Mutating a minibinder against the acetylase RimI

The binder covers a patch of exposed beta strands and neighbouring loops on RimI, the ribosomal protein S18 acetylase from Salibacterium. Hydrophobic side chains lie among charged ones on this surface.

Target sequence: MKIVEVEAAEAETVRIVMQQAFAEYDKDIIPSGAMQETTESIESSIADGEETAAVCYIENRPVGVVRVREEEDALYFFRLSVPPEERGSGIGSALIRWVESKALQLEKETVYCKVRAAAPHNVRRYERLGYHIYDTFTVERPEWPAFDVIAMKKKIPVEQSTHE

Starting binder, 68 residues: MELDRLRITHRGDIFDFFFEGDTFYVLKNGELYAQMPREEAELKYGISSDQYTVRYTDLAIDLFNFIF

A model of the two together, with the target as the first chain:
């Protein structure tokens, strides 16, 4: 298992793996926006420095993706993607640990994510990895029912003493 | 004009996000909170002015982060 931070030229791999993982939600009343993203939009996001992405490989086969946005004091990760046939092998946890290592490297105090409240198994998964719920908000639009989003974070111990 | 808009409710505050003319507006509790050029918002958030195509969960999350 090898996790690689990818360049903008690898945006198609990011899109394909993401959409393989998110295709099961396409039938929801409020579908995921992951299925609407294009290779070109992801490529531009990475090239312009608006995000970074990591791809997990097993024997040169892409089996997982995570996308990350850098903020002043935090890393926000989104689109954690493990296709159904690849689940249960620790790929998701390995990608989250990659994000946490990136946060430490960038001296960010916090890693955070957001999940729909209707997906409580994701909340439990992140809690087992040391994440805590810290906020919620409601999203609505005239044509669609309102839904709740749960924000979860983990504090990263970024301070290292020098012995001088 | 009634524009298609997205609303976020957080800790009793109501944020409305919409386009009007060449500007993307954010209201907090009905008062102007932030704005940017339409073209900038469309590029940054992947929204199309023609469709108001919205990756709604992700757009809401991105816009919430923009507010703060």
């Amino acid at each position: 298992m090898k996790i690689v931070e990818v360049e903008a030229a690898e945006a198609e791999t990011v899109r394909i793996v993401m959409q393989q993982a998110f295709a099961e939600y396409d039938k929801d009343i409020i579908p995921s926006g992951a299925m609407q993203e294009t290779t070109e939009s992801i490529e531009s996001s990475i090239a312009d420095g608006e995000e970074t992405a990591a791809v997990c490989y097993i024997e040169n086969r892409p089996v997982g993706v995570v996308r990350v946005r850098e903020e002043e004091d935090a890393l926000y990760f989104f689109r954690l993607s493990v296709p159904p046939e690849e689940r249960g092998s620790g790929i998701g946890s390995a990608l989250i640990r990659w994000v946490e290592s990136k946060a430490l490297q960038l001296e960010k105090e916090t890693v955070y994510c957001k999940v729909r409240a209707a997906a409580p198994h994701n909340v439990r998964r992140y809690e087992r990895l040391g994440y805590h719920i810290y906020d919620t908000f409601t999203v609505e639009r005239p044509e669609w029912p309102a839904f709740d989003v749960i924000a979860m974070k983990k504090k990263i111990p970024v301070e290292q003493s020098t012995h001088e | 004009m009634e524009l298609d808009r997205l609303r976020i409710t957080h800790r009793g505050d109501i944020f409305d996000f919409f386009f009007e003319g060449d500007t993307f507006y954010v209201l907090k509790n009905g008062e102007l909170y932030a704005q940017m050029p339409r073209e900038e918002a469309e590029l940054k958030y992947g929204i199309s002015s023609d469709q108001y195509t919205v990756r709604y969960t992700d757009l809401a999350i991105d816009l919430f982060n923009f507010i703060f």

The binder's first strand pairs with the backbone of target Thr138 and Glu140, while its third helix lies across target Lys114, Phe137, Val139, Phe147 and Val149. Every structure and outcome here is a model's prediction, with nothing measured at the bench. Each step mutates the best design so far, called the reference, and is compared with it.

Step 1 is p.Arg55Pro + p.Phe64Leu. Binder Arg55, in a loop, rests on target Gly33 and Gln36 and forms a salt bridge with Glu37; Phe64, in the third helix, contacts target Phe137. Predicted binding is about the same, so the reference stays. Pro55 only grazes target Pro31, while Leu64 meets target Lys114, Phe137 and Val149. Losses and gains may cancel.

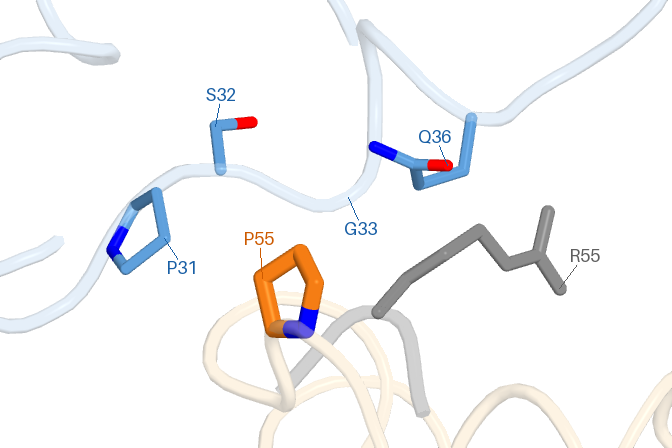
The p.Arg55Pro site, with the old binder overlaid on the new pose, the old side chain gray, the new one orange, and target Pro31, Ser32, Gly33 and Gln36 blue. Here and below, any dashes link polar atoms that lie close in one sampled model; the description keeps to bonds found in a majority of the models.

Step 2, p.Leu3Lys + p.Asp50Glu, changes residues in the opening loop and second helix, neither in steady contact with RimI. Predicted affinity rises, and this becomes the reference. Lys3 brushes target Arg141 and Glu143, and Glu50 makes no lasting contact. Binder Asp4 loses both its salt bridge to target Arg141 and its proximity to the like-charged Glu143. These contacts do not clearly explain the gain.

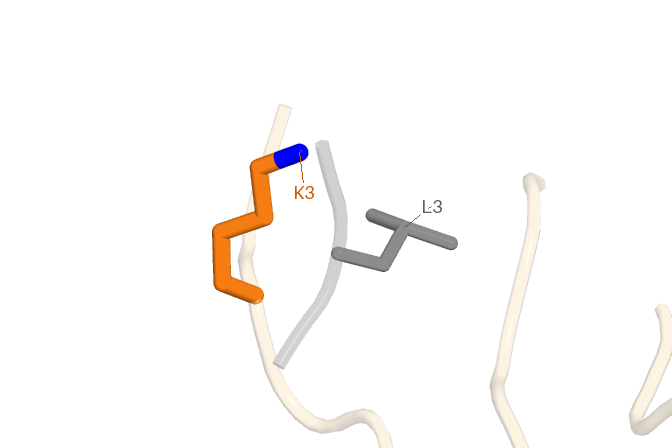
The p.Leu3Lys site, with the old binder overlaid on the new pose.

Step 3 is p.Tyr52Phe + p.Arg55Pro. Binder Tyr52, in the second helix, has no steady partner, and Arg55 lies against target Gln36 and Glu37. Predicted affinity hardly moves, and neither mutation is kept. The pose shifts, with Pro55 against target Arg141 and Trp144 and backbone hydrogen bonds from binder Phe52 and Val54 to that arginine. This looks like an even trade.

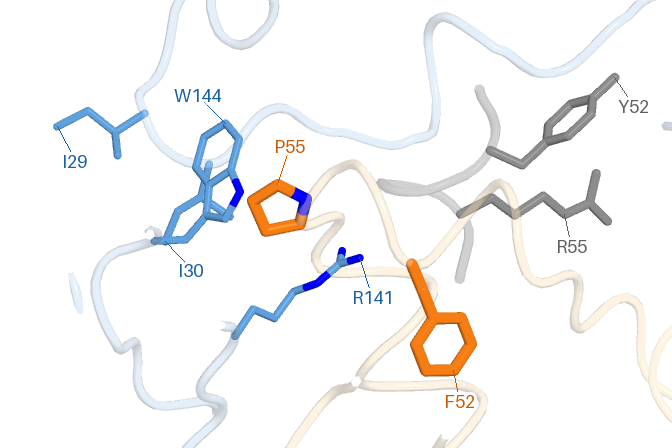
The p.Tyr52Phe + p.Arg55Pro sites near target Ile29, Ile30, Arg141 and Trp144, with the old binder overlaid.

Step 4 combines p.Asp4Asn + p.Arg55Pro. Binder Asp4, in the opening loop, now lacks a stable contact, and Arg55 still meets target Gln36 and Glu37. Predicted binding is essentially unchanged, and the reference stands. Asn4 finds no partner, while Pro55 settles against target Ile30, Arg141 and Trp144, again apparently exchanging one patch for another.

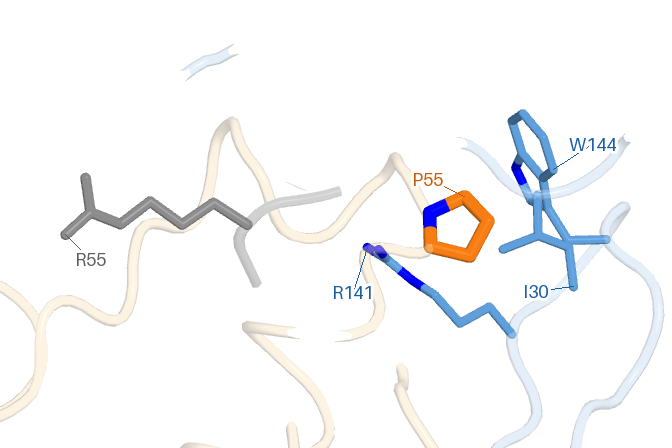
The p.Arg55Pro site near target Ile30, Arg141 and Trp144, with the old binder overlaid.

Step 5 is p.Lys3Arg + p.Arg7Asn. Binder Lys3 skims target Arg141 and Glu143; Arg7, in the first strand, both pairs with the backbone of target Glu140 and leans on that residue. The variant is a poorer predicted binder and is dropped. Arg3 gains a backbone hydrogen bond to target Arg141. Asn7 keeps the strand pairing but loses the packing, so a long, positive side chain may suit this acidic neighbour better.

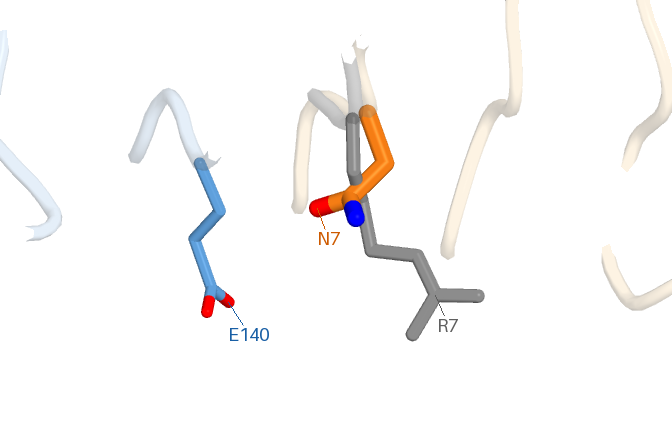
The p.Arg7Asn site beside target Glu140.

Step 6, p.Tyr52Thr, replaces a ring that has no steady hold on RimI. Predicted affinity stays level, so the reference is retained. Thr52 hydrogen bonds to target Gln36 and binder Thr53 meets target Arg141. The new bond may merely replace one with water.

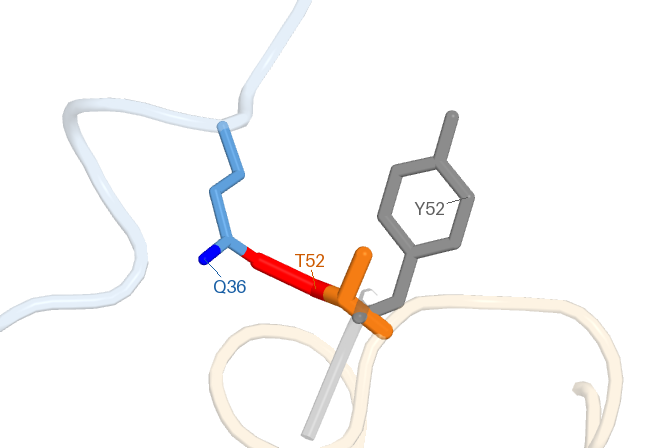
The p.Tyr52Thr site beside target Gln36.

Step 7 is p.Tyr52Phe + p.Arg55Pro + p.Ile61Phe. Binder Tyr52 is unengaged, Arg55 contacts target Gln36 and Glu37, and Ile61, in the third helix, sits on target Phe137 and Val139. Predicted binding is stronger, and all three are carried forward. In a shifted pose, Phe61 lies on target Lys114 and Val149, Pro55 meets target Pro31 and Trp144, and the backbones of binder Gln51, Phe52 and Val54 bond to target Arg141. Comparison with step 3 points to Phe61, at least alongside the other two mutations. Its broad ring probably suits the valine and the hydrocarbon stem of the lysine.

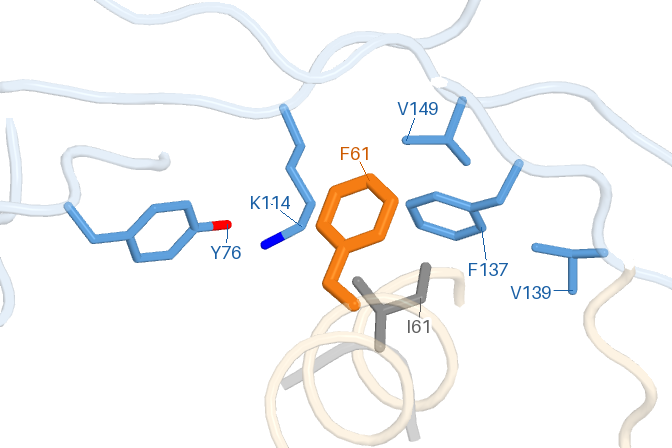
The p.Ile61Phe site among target Tyr76, Lys114, Phe137, Val139 and Val149.

Step 8, p.Phe64Gln, replaces a ring resting on target Lys114 and Phe137. Predicted affinity falls, and the reference holds. Gln64 hydrogen bonds to the lysine and still touches the phenylalanine, but binder Tyr56 loses target Ser32, Gly33 and Gln36. In this background, the polar contact seems not to repay the lost packing.

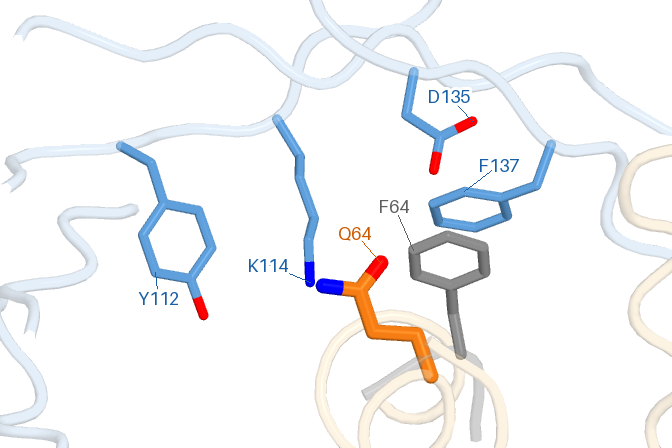
The p.Phe64Gln site with target Tyr112, Lys114, Asp135 and Phe137.

Step 9 is p.Phe64Gln + p.Asn65Lys, changing that same ring and its helix neighbour, which hydrogen bonds to target Lys114. The pair is predicted to diminish binding and is set aside. Gln64 bonds to target Tyr112, while Lys65 has no steady partner. Neither now holds target Lys114, a plausible cause of the decline.

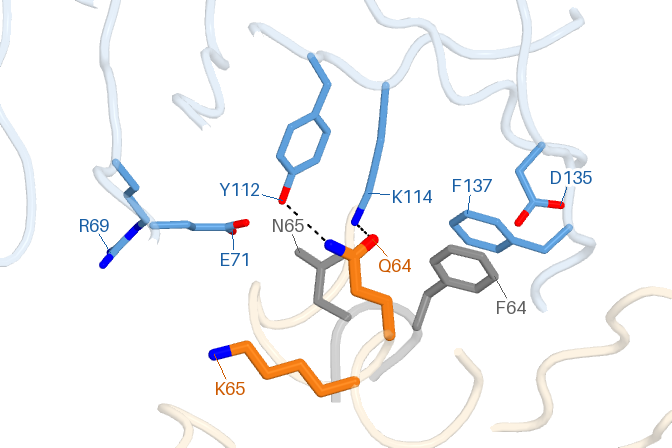
The p.Phe64Gln + p.Asn65Lys sites with target Arg69, Glu71, Tyr112, Lys114 and Phe137.

Step 10 makes p.Asn65Lys alone, replacing the amide bonded to target Lys114. Predicted binding is weaker, and the mutation is not kept. Lys65 again finds no partner, and a new backbone bond from binder Phe61 to target Lys114 apparently fails to compensate.

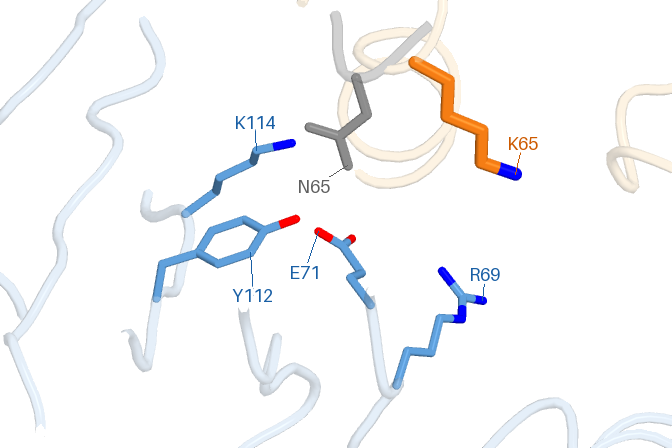
The p.Asn65Lys site with target Arg69, Glu71, Tyr112 and Lys114.

Step 11, p.Asp62Lys, reverses the charge of a third-helix residue salt-bridged to target Arg69. Predicted affinity increases, making this the reference. Lys62 has no steady target contact, so the contacts leave the gain unexplained. A salt bridge in a model need not be worth preserving.

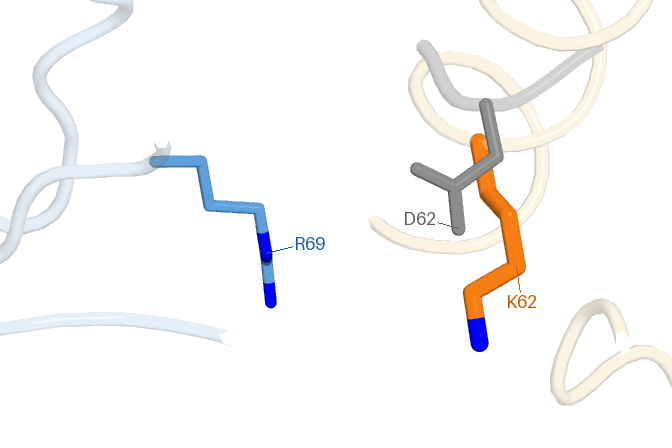
The p.Asp62Lys site beside target Arg69.

Step 12 is p.Arg11Gln + p.Phe61Arg. Binder Arg11, in a loop, bonds to the backbone of target Tyr134 and forms a salt bridge with Asp135; Phe61 covers target Lys114, Phe137 and Val149. Predicted affinity falls sharply, and the reference stays. Gln11 scarcely reaches target Asp135. Arg61 pairs with target Glu71 and touches Tyr76 and Lys114, but leaves the hydrophobic Phe137 and Val149 and approaches the positive Arg69. Either mutation could be costly.

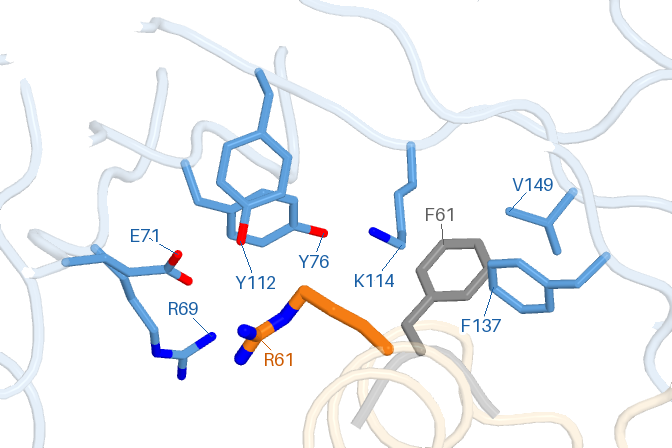
The p.Phe61Arg site among target Arg69, Glu71, Tyr76, Lys114, Phe137 and Val149.

Step 13 is p.Arg7Ser + p.Thr9Phe + p.Thr57Asp. Binder Arg7 and Thr9 pair with target Glu140 and Thr138; Thr57, in the third helix, bonds to the backbone of target Pro31 and contacts Arg116 and Phe147. Predicted affinity decreases, and the set is discarded. The backbone bonds survive, Phe9 lies over target Thr138 and Glu140, and Asp57 gains a salt bridge to target Arg116. Ser7, however, loses the packing on target Glu140, as Asn7 did. That loss, or placing a charge beside target Phe147, may outweigh the additions.

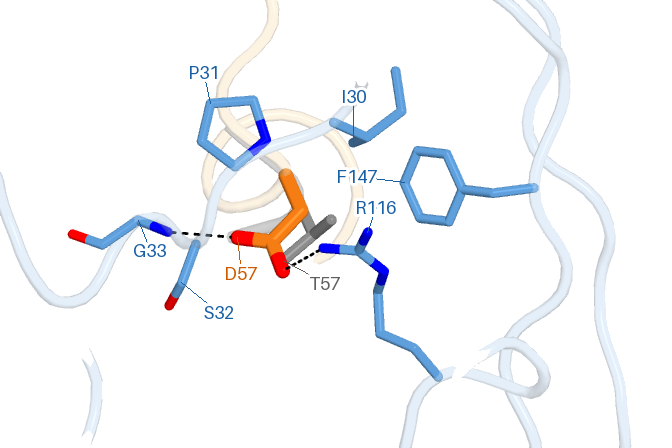
The p.Thr57Asp site with target Pro31, Gly33, Arg116 and Phe147.

Step 14 is p.Thr57Ser + p.Lys62Glu + p.Phe64Glu. Binder Thr57 engages target Pro31, Arg116 and Phe147, Lys62 is free, and Phe64 rests on target Lys114 and Phe137. The result is a far poorer predicted binder and is not adopted. Glu62 and Glu64 form salt bridges with target Arg69 and Lys114, respectively, but Ser57 loses its hold and binder Asn65 its hydrogen bond. Charge pairs seem a poor substitute here, though no single mutation can be blamed.

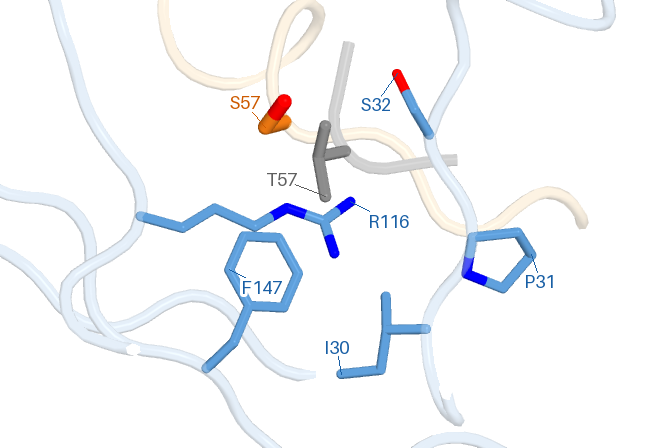
The p.Thr57Ser site with target Ile30, Pro31, Ser32, Arg116 and Phe147.

Step 15 applies p.Phe64Gln + p.Asn65Lys to the current reference, where Phe64 contacts target Lys114 and Phe137 and Asn65 bonds to that lysine. The pair is predicted to boost binding and is carried forward. Gln64 bonds to target Lys114 while touching Phe137, and Lys65 now forms a salt bridge with target Glu71 and a hydrogen bond with Tyr112. Binder Phe68 also settles on target Tyr134 and Asp135. Only binder position 62 differs from step 9. Perhaps Asp62, a helical turn away, diverts Lys65, whereas Lys62 leaves it free to reach the target.

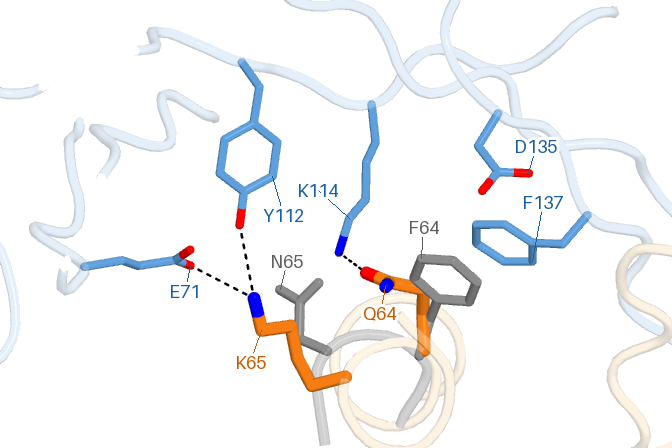
The p.Phe64Gln + p.Asn65Lys sites with target Glu71, Tyr112, Lys114, Asp135 and Phe137.

Step 16 is p.Ile8Val + p.Thr53Ile. Binder Ile8, in the first strand, presses on target Phe137; Thr53, in the second helix, lightly touches target Arg141 and Trp144. Predicted binding is much weaker, and the reference stands. Val8 retains its partner and Ile53 makes a backbone bond to target Arg141, but binder Met1 loses target Glu140 and Arg141, and Pro55 loses target Pro31. These modest changes do not readily explain so large a drop.

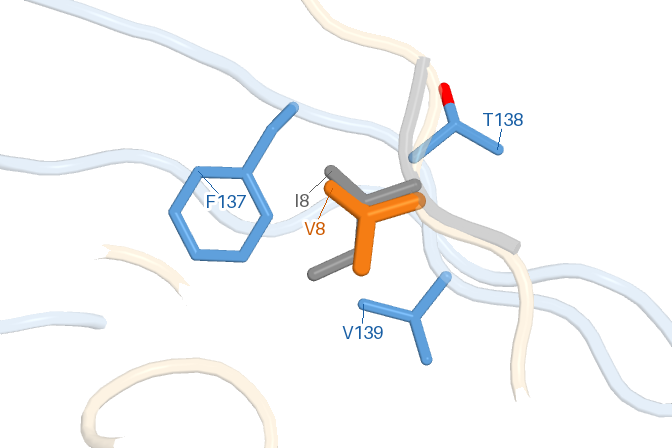
The p.Ile8Val site with target Phe137, Thr138 and Val139.

The best design comes from step 15 and is a far better predicted binder than the start, with a confidently modelled interface. It carries p.Leu3Lys + p.Asp50Glu + p.Tyr52Phe + p.Arg55Pro + p.Ile61Phe + p.Asp62Lys + p.Phe64Gln + p.Asn65Lys.

Final binder: MEKDRLRITHRGDIFDFFFEGDTFYVLKNGELYAQMPREEAELKYGISSEQFTVPYTDLAFKLQKFIF

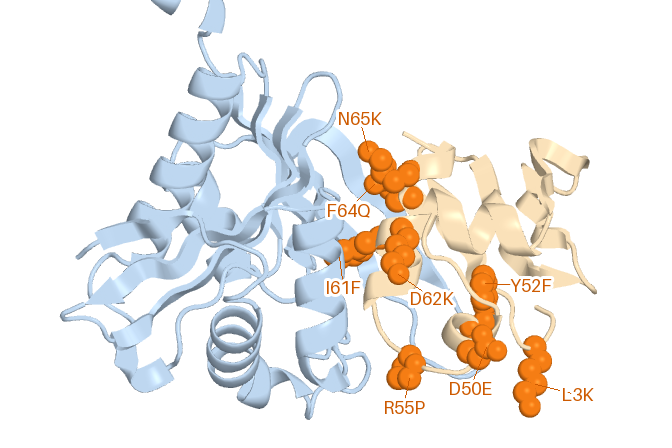
The final complex, with RimI pale blue, the binder pale orange, and side chains that differ from the start as orange spheres.

The predictions favor a binder strand paired with target Thr138 and Glu140, carrying a long Arg7 over target Glu140 and a hydrophobic Ile8 on target Phe137, followed by His10 and Arg11 at target Asp135. Further along, backbone groups hold target Arg141, while binder Pro55, Tyr56 and Thr57 fit the target loop around Pro31. In the third helix, they favor an aromatic ring at 61 against target Lys114 and Val149, and lysine over an acid at 62. With Lys62 present, Gln64 and Lys65 together suit target Lys114, Glu71 and Tyr112.

The predictions argue against that same pair alongside Asp62. They also disfavor shorter side chains at binder positions 7 and 8, glutamine at 11, isoleucine at 53, serine or aspartate at 57, arginine at 61 and glutamate at 64, although these appear only in combinations. Preserving close packing generally looks safer than trading it for another salt bridge.